# Nanobody design against a Bordetella flabilis DUF2195 domain-containing protein

Target, the DUF2195 domain-containing protein: MAALVALAPGSAHAAPVAPLTLDNPLQACLAIRPGLRTTTGGMLLQDIALDVNKPVGACGCTSAMLDYRAEVVLEGGRRSALQQGRFGATSSGTRTLTLASDTRLVGDRPIALSLHCAPAD

Starting nanobody, numbered sequentially along the chain: QVQLQESGGGLVQAGGSLRLSCAVSGSFFRIIDVDWYRQAPGKQRELVASLSSTGFTIYADSVKGRFTITRDNAKNTVYLQMNSLKPEDTAVYYCHAFTQLSPGTTRTADYWGQGTQVTVSS

Here is the predicted structure of the unmutated complex.
Amino acid sequence: MAALVALAPGSAHAAPVAPLTLDNPLQACLAIRPGLRTTTGGMLLQDIALDVNKPVGACGCTSAMLDYRAEVVLEGGRRSALQQGRFGATSSGTRTLTLASDTRLVGDRPIALSLHCAPAD
Amino acid sequence: QVQLQESGGGLVQAGGSLRLSCAVSGSFFRIIDVDWYRQAPGKQRELVASLSSTGFTIYADSVKGRFTITRDNAKNTVYLQMNSLKPEDTAVYYCHAFTQLSPGTTRTADYWGQGTQVTVSS
Repeated sequence: MAALVALAPGSAHAAPVAPLTLDNPLQACLAIRPGLRTTTGGMLLQDIALDVNKPVGACGCTSAMLDYRAEVVLEGGRRSALQQGRFGATSSGTRTLTLASDTRLVGDRPIALSLHCAPAD
Repeated sequence: QVQLQESGGGLVQAGGSLRLSCAVSGSFFRIIDVDWYRQAPGKQRELVASLSSTGFTIYADSVKGRFTITRDNAKNTVYLQMNSLKPEDTAVYYCHAFTQLSPGTTRTADYWGQGTQVTVSS
């Protein structure tokens, strides 16, 4: 049997999944790796794998929570805010972050995700 | 700035083998993790295999013993060797790479390929 061409022409190479750029200034304490990005109810969600090596207090945080900021990257490298949120950083595991409340705010454009310490409780 | 191009998909009879390749090109310092995902019609995309920069591998239970993920850092290419293929393996297979953008930075990025169709006939 003849093998078919590997590319899938019928979908016109469904729009490529845009890159996620991550800035993790806390990398001495934890690693964060992106997994699947999905749409649920029109929202854009991003799974991340969190690997905690030491408490974030060792990296200067005063809370066990971390804040994140998601931005869409526009023409010329400018960024526009999409979503902020907070997640627990005491244990390793999977988190699901909201990147945008409406996927139309992103389209095919790249996303920048940055982490920072949350304010003290 | 980084592109992933999958190849090697196609139509194969059950019990056969295919080797998928994913060429990673563009501007980056190094590849940290590489993964293969697949998506069958009407299903959510699922992880098939993962390979870390230290050589640690993860496989979905449904492919253990049949599939092998490897990488060639000199060629910046990721492979998925698929043996003993079953009709249930029919899906679009996607390469996913997690990269470090430059030395000494806290910045990383992930990239997805466009996918390659694998069809296993009975």

All structures and binding changes described here are computational predictions, and none has been checked by measurement.

## CDR3 and the target's L20

What happens with D to A at position 110, in the binder's CDR3? The substitution is predicted to diminish binding. A110 keeps the backbone-to-backbone hydrogen bond with target L20 and still rests against target P34. It loses the aspartate's additional hydrogen bond to the L20 backbone and its salt bridge with target R37, which suggests that the carboxylate matters. The starting design remains the running best.

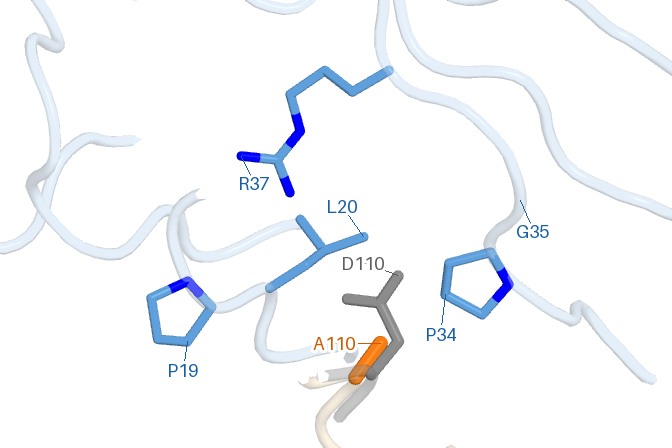
D to A at position 110 near target L20, P34 and R37, with the old side chain gray, the new one orange and target residues blue. The close-ups each come from a single predicted structure, whose polar contacts are dashed; some don't hold up in repeat predictions, and the text doesn't count them.

## CDR2, CDR1 and the target's R33

How does S to R at position 52, in CDR2, fare? It is predicted to boost binding. The serine has no lasting contact with the target, whereas the longer arginine lies against target R33 and forms a salt bridge with target D51. These gains may outweigh the cost of bringing like charges together. R52 is carried forward in the new running best.

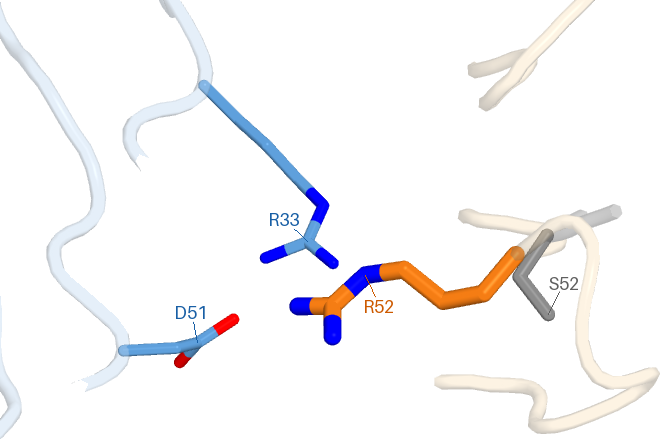
S to R at position 52, with target R33 and D51.

What about D to N at position 33, in CDR1? This variant is predicted to destabilize the complex severely. Binder D33 forms a salt bridge with target R33, which neutral asparagine cannot do despite its similar shape. The variant yields no reliable binding arrangement, so its contacts are unknown, but the lost charge is the likely cause. D33 stays.

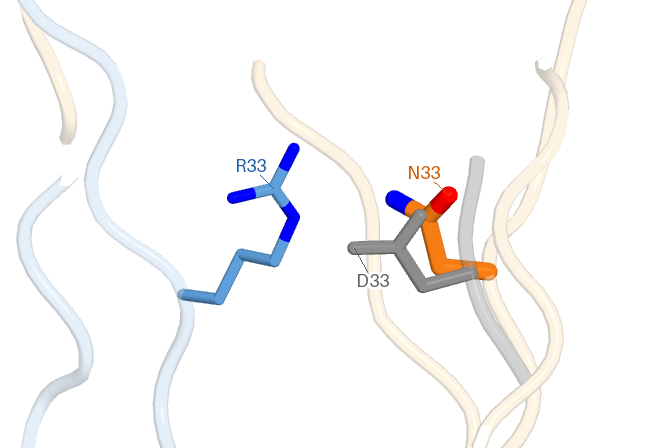
D to N at position 33, overlaid on the earlier design's pose, with target R33.

## CDR3 along the target's strands

What follows from L to F at position 101? It is predicted to impair binding. Either side chain only grazes target T21, while elsewhere binder T106 loses its packing against target Q27. The larger ring may disturb the loop, though the contacts give no firm explanation. The running best keeps L101.

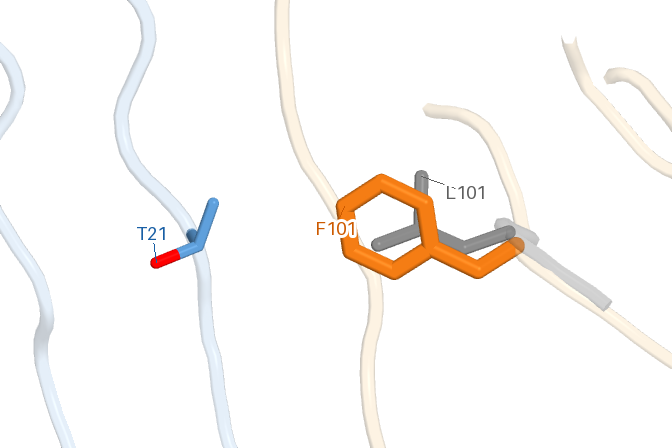
L to F at position 101, with target T21.

How does the complex respond to F to N at position 98? The substitution is predicted to be harmful. The binder's phenylalanine sits against target R33 and P34, whereas asparagine merely brushes target I32. A polar amide may be a poor match for the proline ring and the hydrocarbon part of the arginine. F98 is retained.

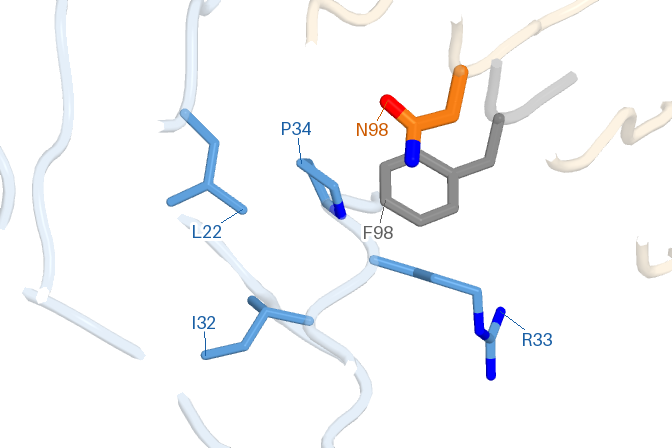
F to N at position 98, with target I32, R33 and P34.

What does D to L at position 110 do? It is predicted to diminish binding sharply and is not kept. In the running best, binder D110 no longer shows the salt bridge with target R37, but it still makes its additional hydrogen bond to the target's L20 backbone. Leucine trades that bond for packing against L20, keeping the backbone pairing and the P34 contact. Hydrophobic bulk appears to be a poor replacement for the carboxylate.

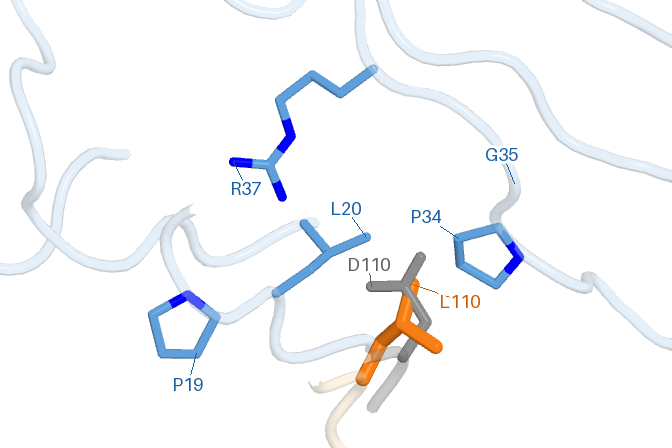
D to L at position 110, with target L20, P34 and R37.

And T to I at position 108? This variant is predicted to be very damaging. The binder's backbone still hydrogen-bonds to that of target L22, and isoleucine adds side-chain contact with the same residue. More contact need not mean a better fit: a larger, nonpolar group may crowd the paired backbones. The running best is unchanged.

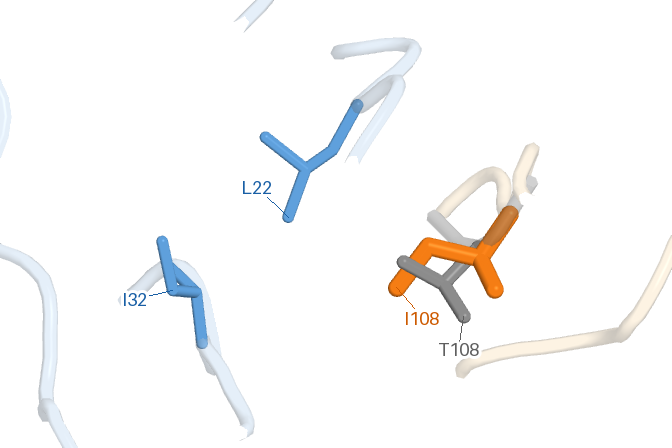
T to I at position 108, with target L22 and I32.

What comes of T to S at position 108? It is predicted to improve binding. The backbone hydrogen bond with target L22 is present before and after, so no new contact explains the gain. Serine keeps the hydroxyl and drops a methyl group, which may ease a tight fit. S108 joins R52 in the running best.

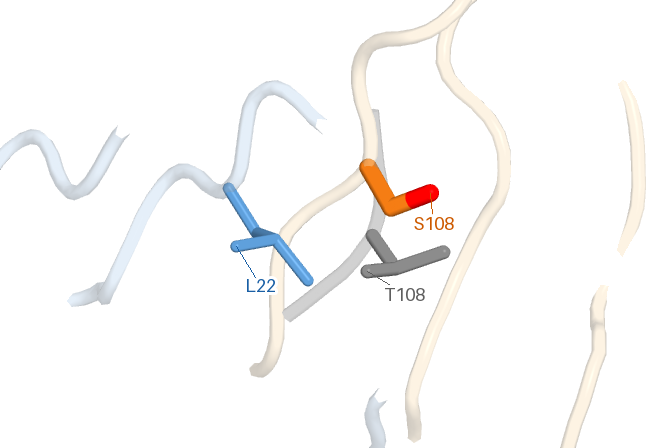
T to S at position 108, with target L22.

## CDR3 from the target's L20 to P34

How does T to F at position 106 turn out? It is predicted to destabilize the complex. Like threonine, phenylalanine pairs its backbone with target N24 and lies against N24, P25 and Q27. It has no hydroxyl, however, and the hydrogen bond to target D23 disappears, which plausibly accounts for the decline. The binder keeps T106.

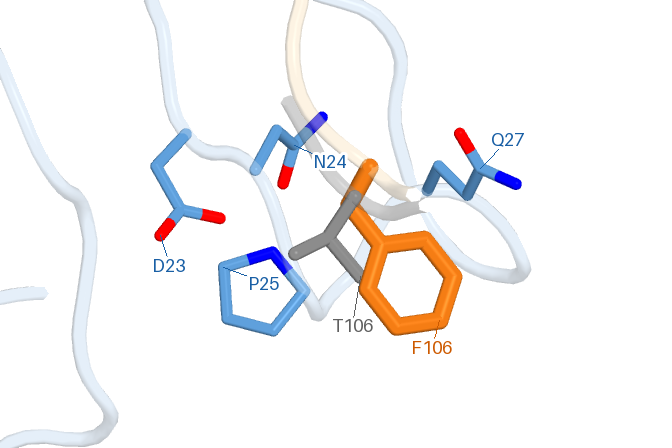
T to F at position 106, with target D23, N24, P25 and Q27.

What is the effect of D to N at position 110? It is predicted to impair binding, so D110 stays. Asparagine preserves the hydrogen bonding to target L20 and the packing on P34, so no lost contact explains the result. The negative charge itself may matter, perhaps by strengthening a hydrogen bond or through longer-range attraction to target R37.

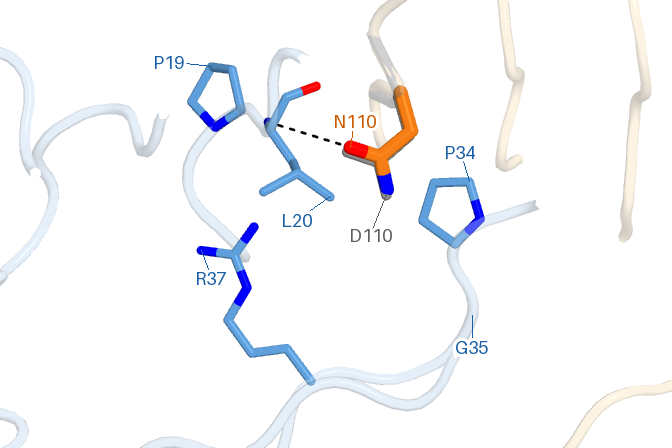
D to N at position 110, with target L20, P34 and R37.

Where does F to T at position 98 lead? The substitution is predicted to be tolerated, with little change in binding. Threonine gives up the ring's packing on target R33 and only skims P34. Lost packing alone therefore cannot explain the asparagine result, and threonine's methyl group or greater preference for extended backbones may make the difference. With no gain, the running best keeps F98.

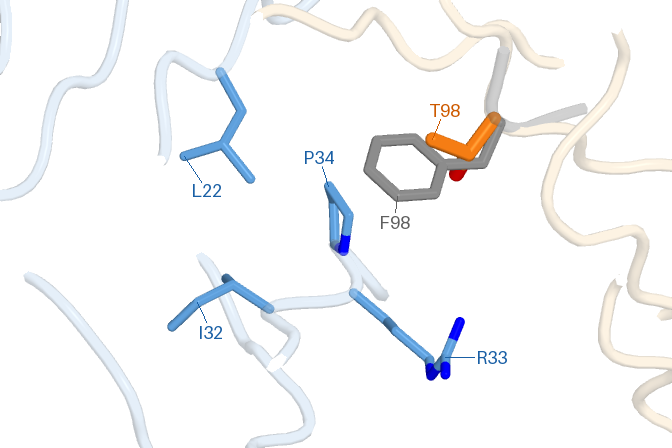
F to T at position 98, with target R33 and P34.

What happens with T to S at position 106? It is predicted to be harmless but no improvement, and T106 stays. Serine loses contact with target P25 and Q27 while keeping the hydrogen bond to D23 and the backbone pairing and packing with N24. Set beside the phenylalanine variant, this suggests that the hydroxyl matters more than the wider packing.

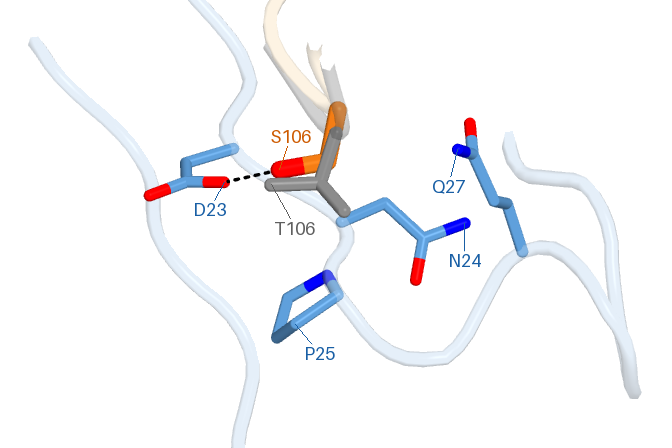
T to S at position 106, with target D23, N24, P25 and Q27.

How does V fare as a substitution, D to V at position 110? The variant is predicted to diminish binding and is set aside. Valine retains the backbone pairing with target L20 and the contact with P34, but its side chain cannot hydrogen-bond to the L20 backbone. It also lacks the negative charge, as does every replacement tried here.

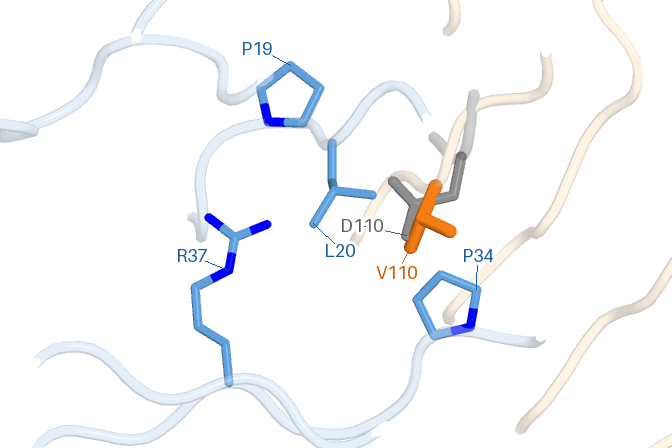
D to V at position 110, with target L20, P34 and R37.

What about L to I at position 101? Predicted binding is essentially unchanged. In the running best, binder L101 has no persistent target contact, and isoleucine makes only a glancing one with target T21. A similarly sized aliphatic side chain seems acceptable at this fringe of the interface. L101 remains.

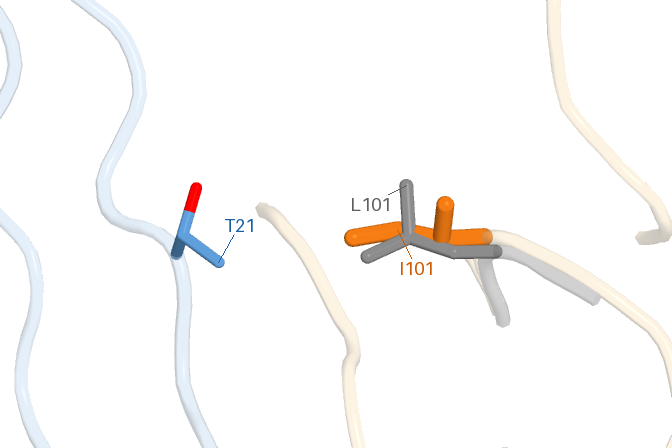
L to I at position 101, with target T21.

What results from R to M at position 107? It is predicted to be neutral for binding. Methionine lies against target D23 as the arginine does, and it removes a positive charge near target R79. Any relief from repulsion may be small, or offset by weaker attraction to the acidic D23. The running best keeps R107.

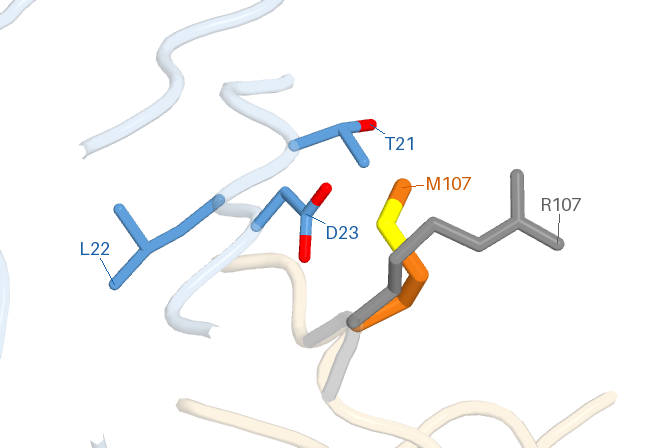
R to M at position 107, with target T21, L22 and D23.

## Binder position 108 and the target's L22

What does S to V at position 108 bring? It is predicted to be highly harmful. The backbone hydrogen bond with target L22 survives, and valine, like isoleucine, adds packing against that residue. Valine is close to threonine in size, so its lack of a hydroxyl may count as well as its bulk. S108 stays.

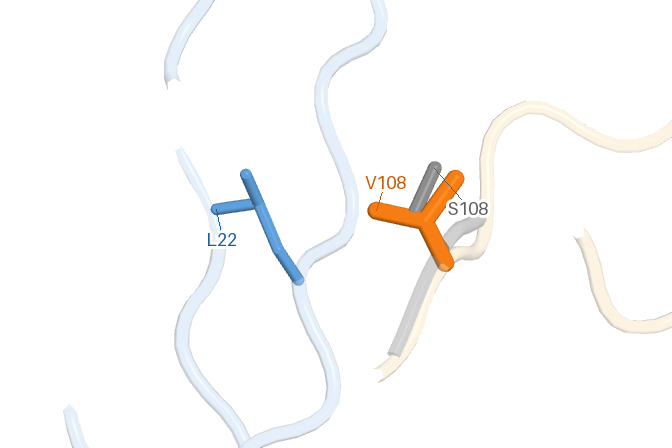
S to V at position 108, with target L22.

And S to E at position 108? This substitution is predicted to impair binding greatly, and it is not carried forward. The backbone bond with target L22 persists, but the nanobody shifts on the target. Polarity alone is apparently not enough, and a long, charged side chain may not fit where serine does.

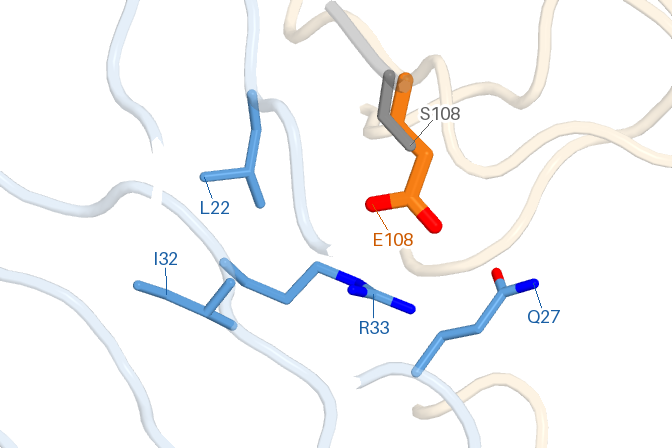
S to E at position 108, with target L22, Q27, I32 and R33.

## CDR1 near the target's R33

What happens with I to V at binder position 32? The variant is predicted to leave binding about the same. Neither side chain keeps steady contact with the target, so removing one carbon probably has little bearing on the interface. The running best retains its isoleucine.

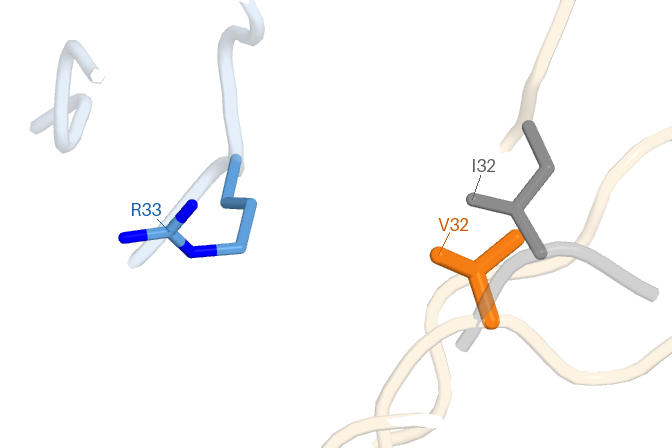
I to V at binder position 32, with target R33.

## The overall best design

The best design carries S to R at position 52 and T to S at position 108. It is predicted to bind far better than the start, and its interface is modelled with confidence.

Its sequence is: QVQLQESGGGLVQAGGSLRLSCAVSGSFFRIIDVDWYRQAPGKQRELVASLRSTGFTIYADSVKGRFTITRDNAKNTVYLQMNSLKPEDTAVYYCHAFTQLSPGTTRSADYWGQGTQVTVSS

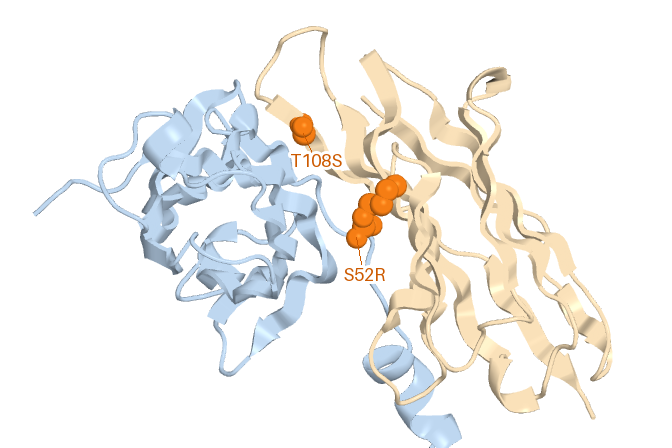
The whole final complex, with the target pale blue, the binder pale orange and the side chains that differ from the start as orange spheres.

## What this target wants from a binder

The predictions favor a CDR3 that runs along the target's strand, with binder positions 110, 108 and 106 pairing their backbones with target L20, L22 and N24. Position 110 favors aspartate over every neutral replacement tried, especially leucine. Position 108 favors small, polar serine, while isoleucine, valine and glutamate are the side chains to avoid. Position 106 favors threonine or serine, whose hydroxyl can reach target D23, over phenylalanine.

Around target R33, the predictions strongly favor keeping the negative charge of binder D33, and they prefer arginine to serine at position 52. In the final model R52 still lies against R33, although its salt bridge with target D51 no longer appears. Position 98 accepts phenylalanine or threonine, but asparagine is disfavored.

There is more freedom at binder positions 32 (isoleucine or valine), 107 (arginine or methionine) and 101 (leucine or isoleucine, but not phenylalanine). Binder Y37, R45 and W112 cover target L36, W112 also meets V17, Y111 rests on P19, and the T105 backbone hydrogen-bonds to Q27. These positions are not varied here, so their preferences remain open.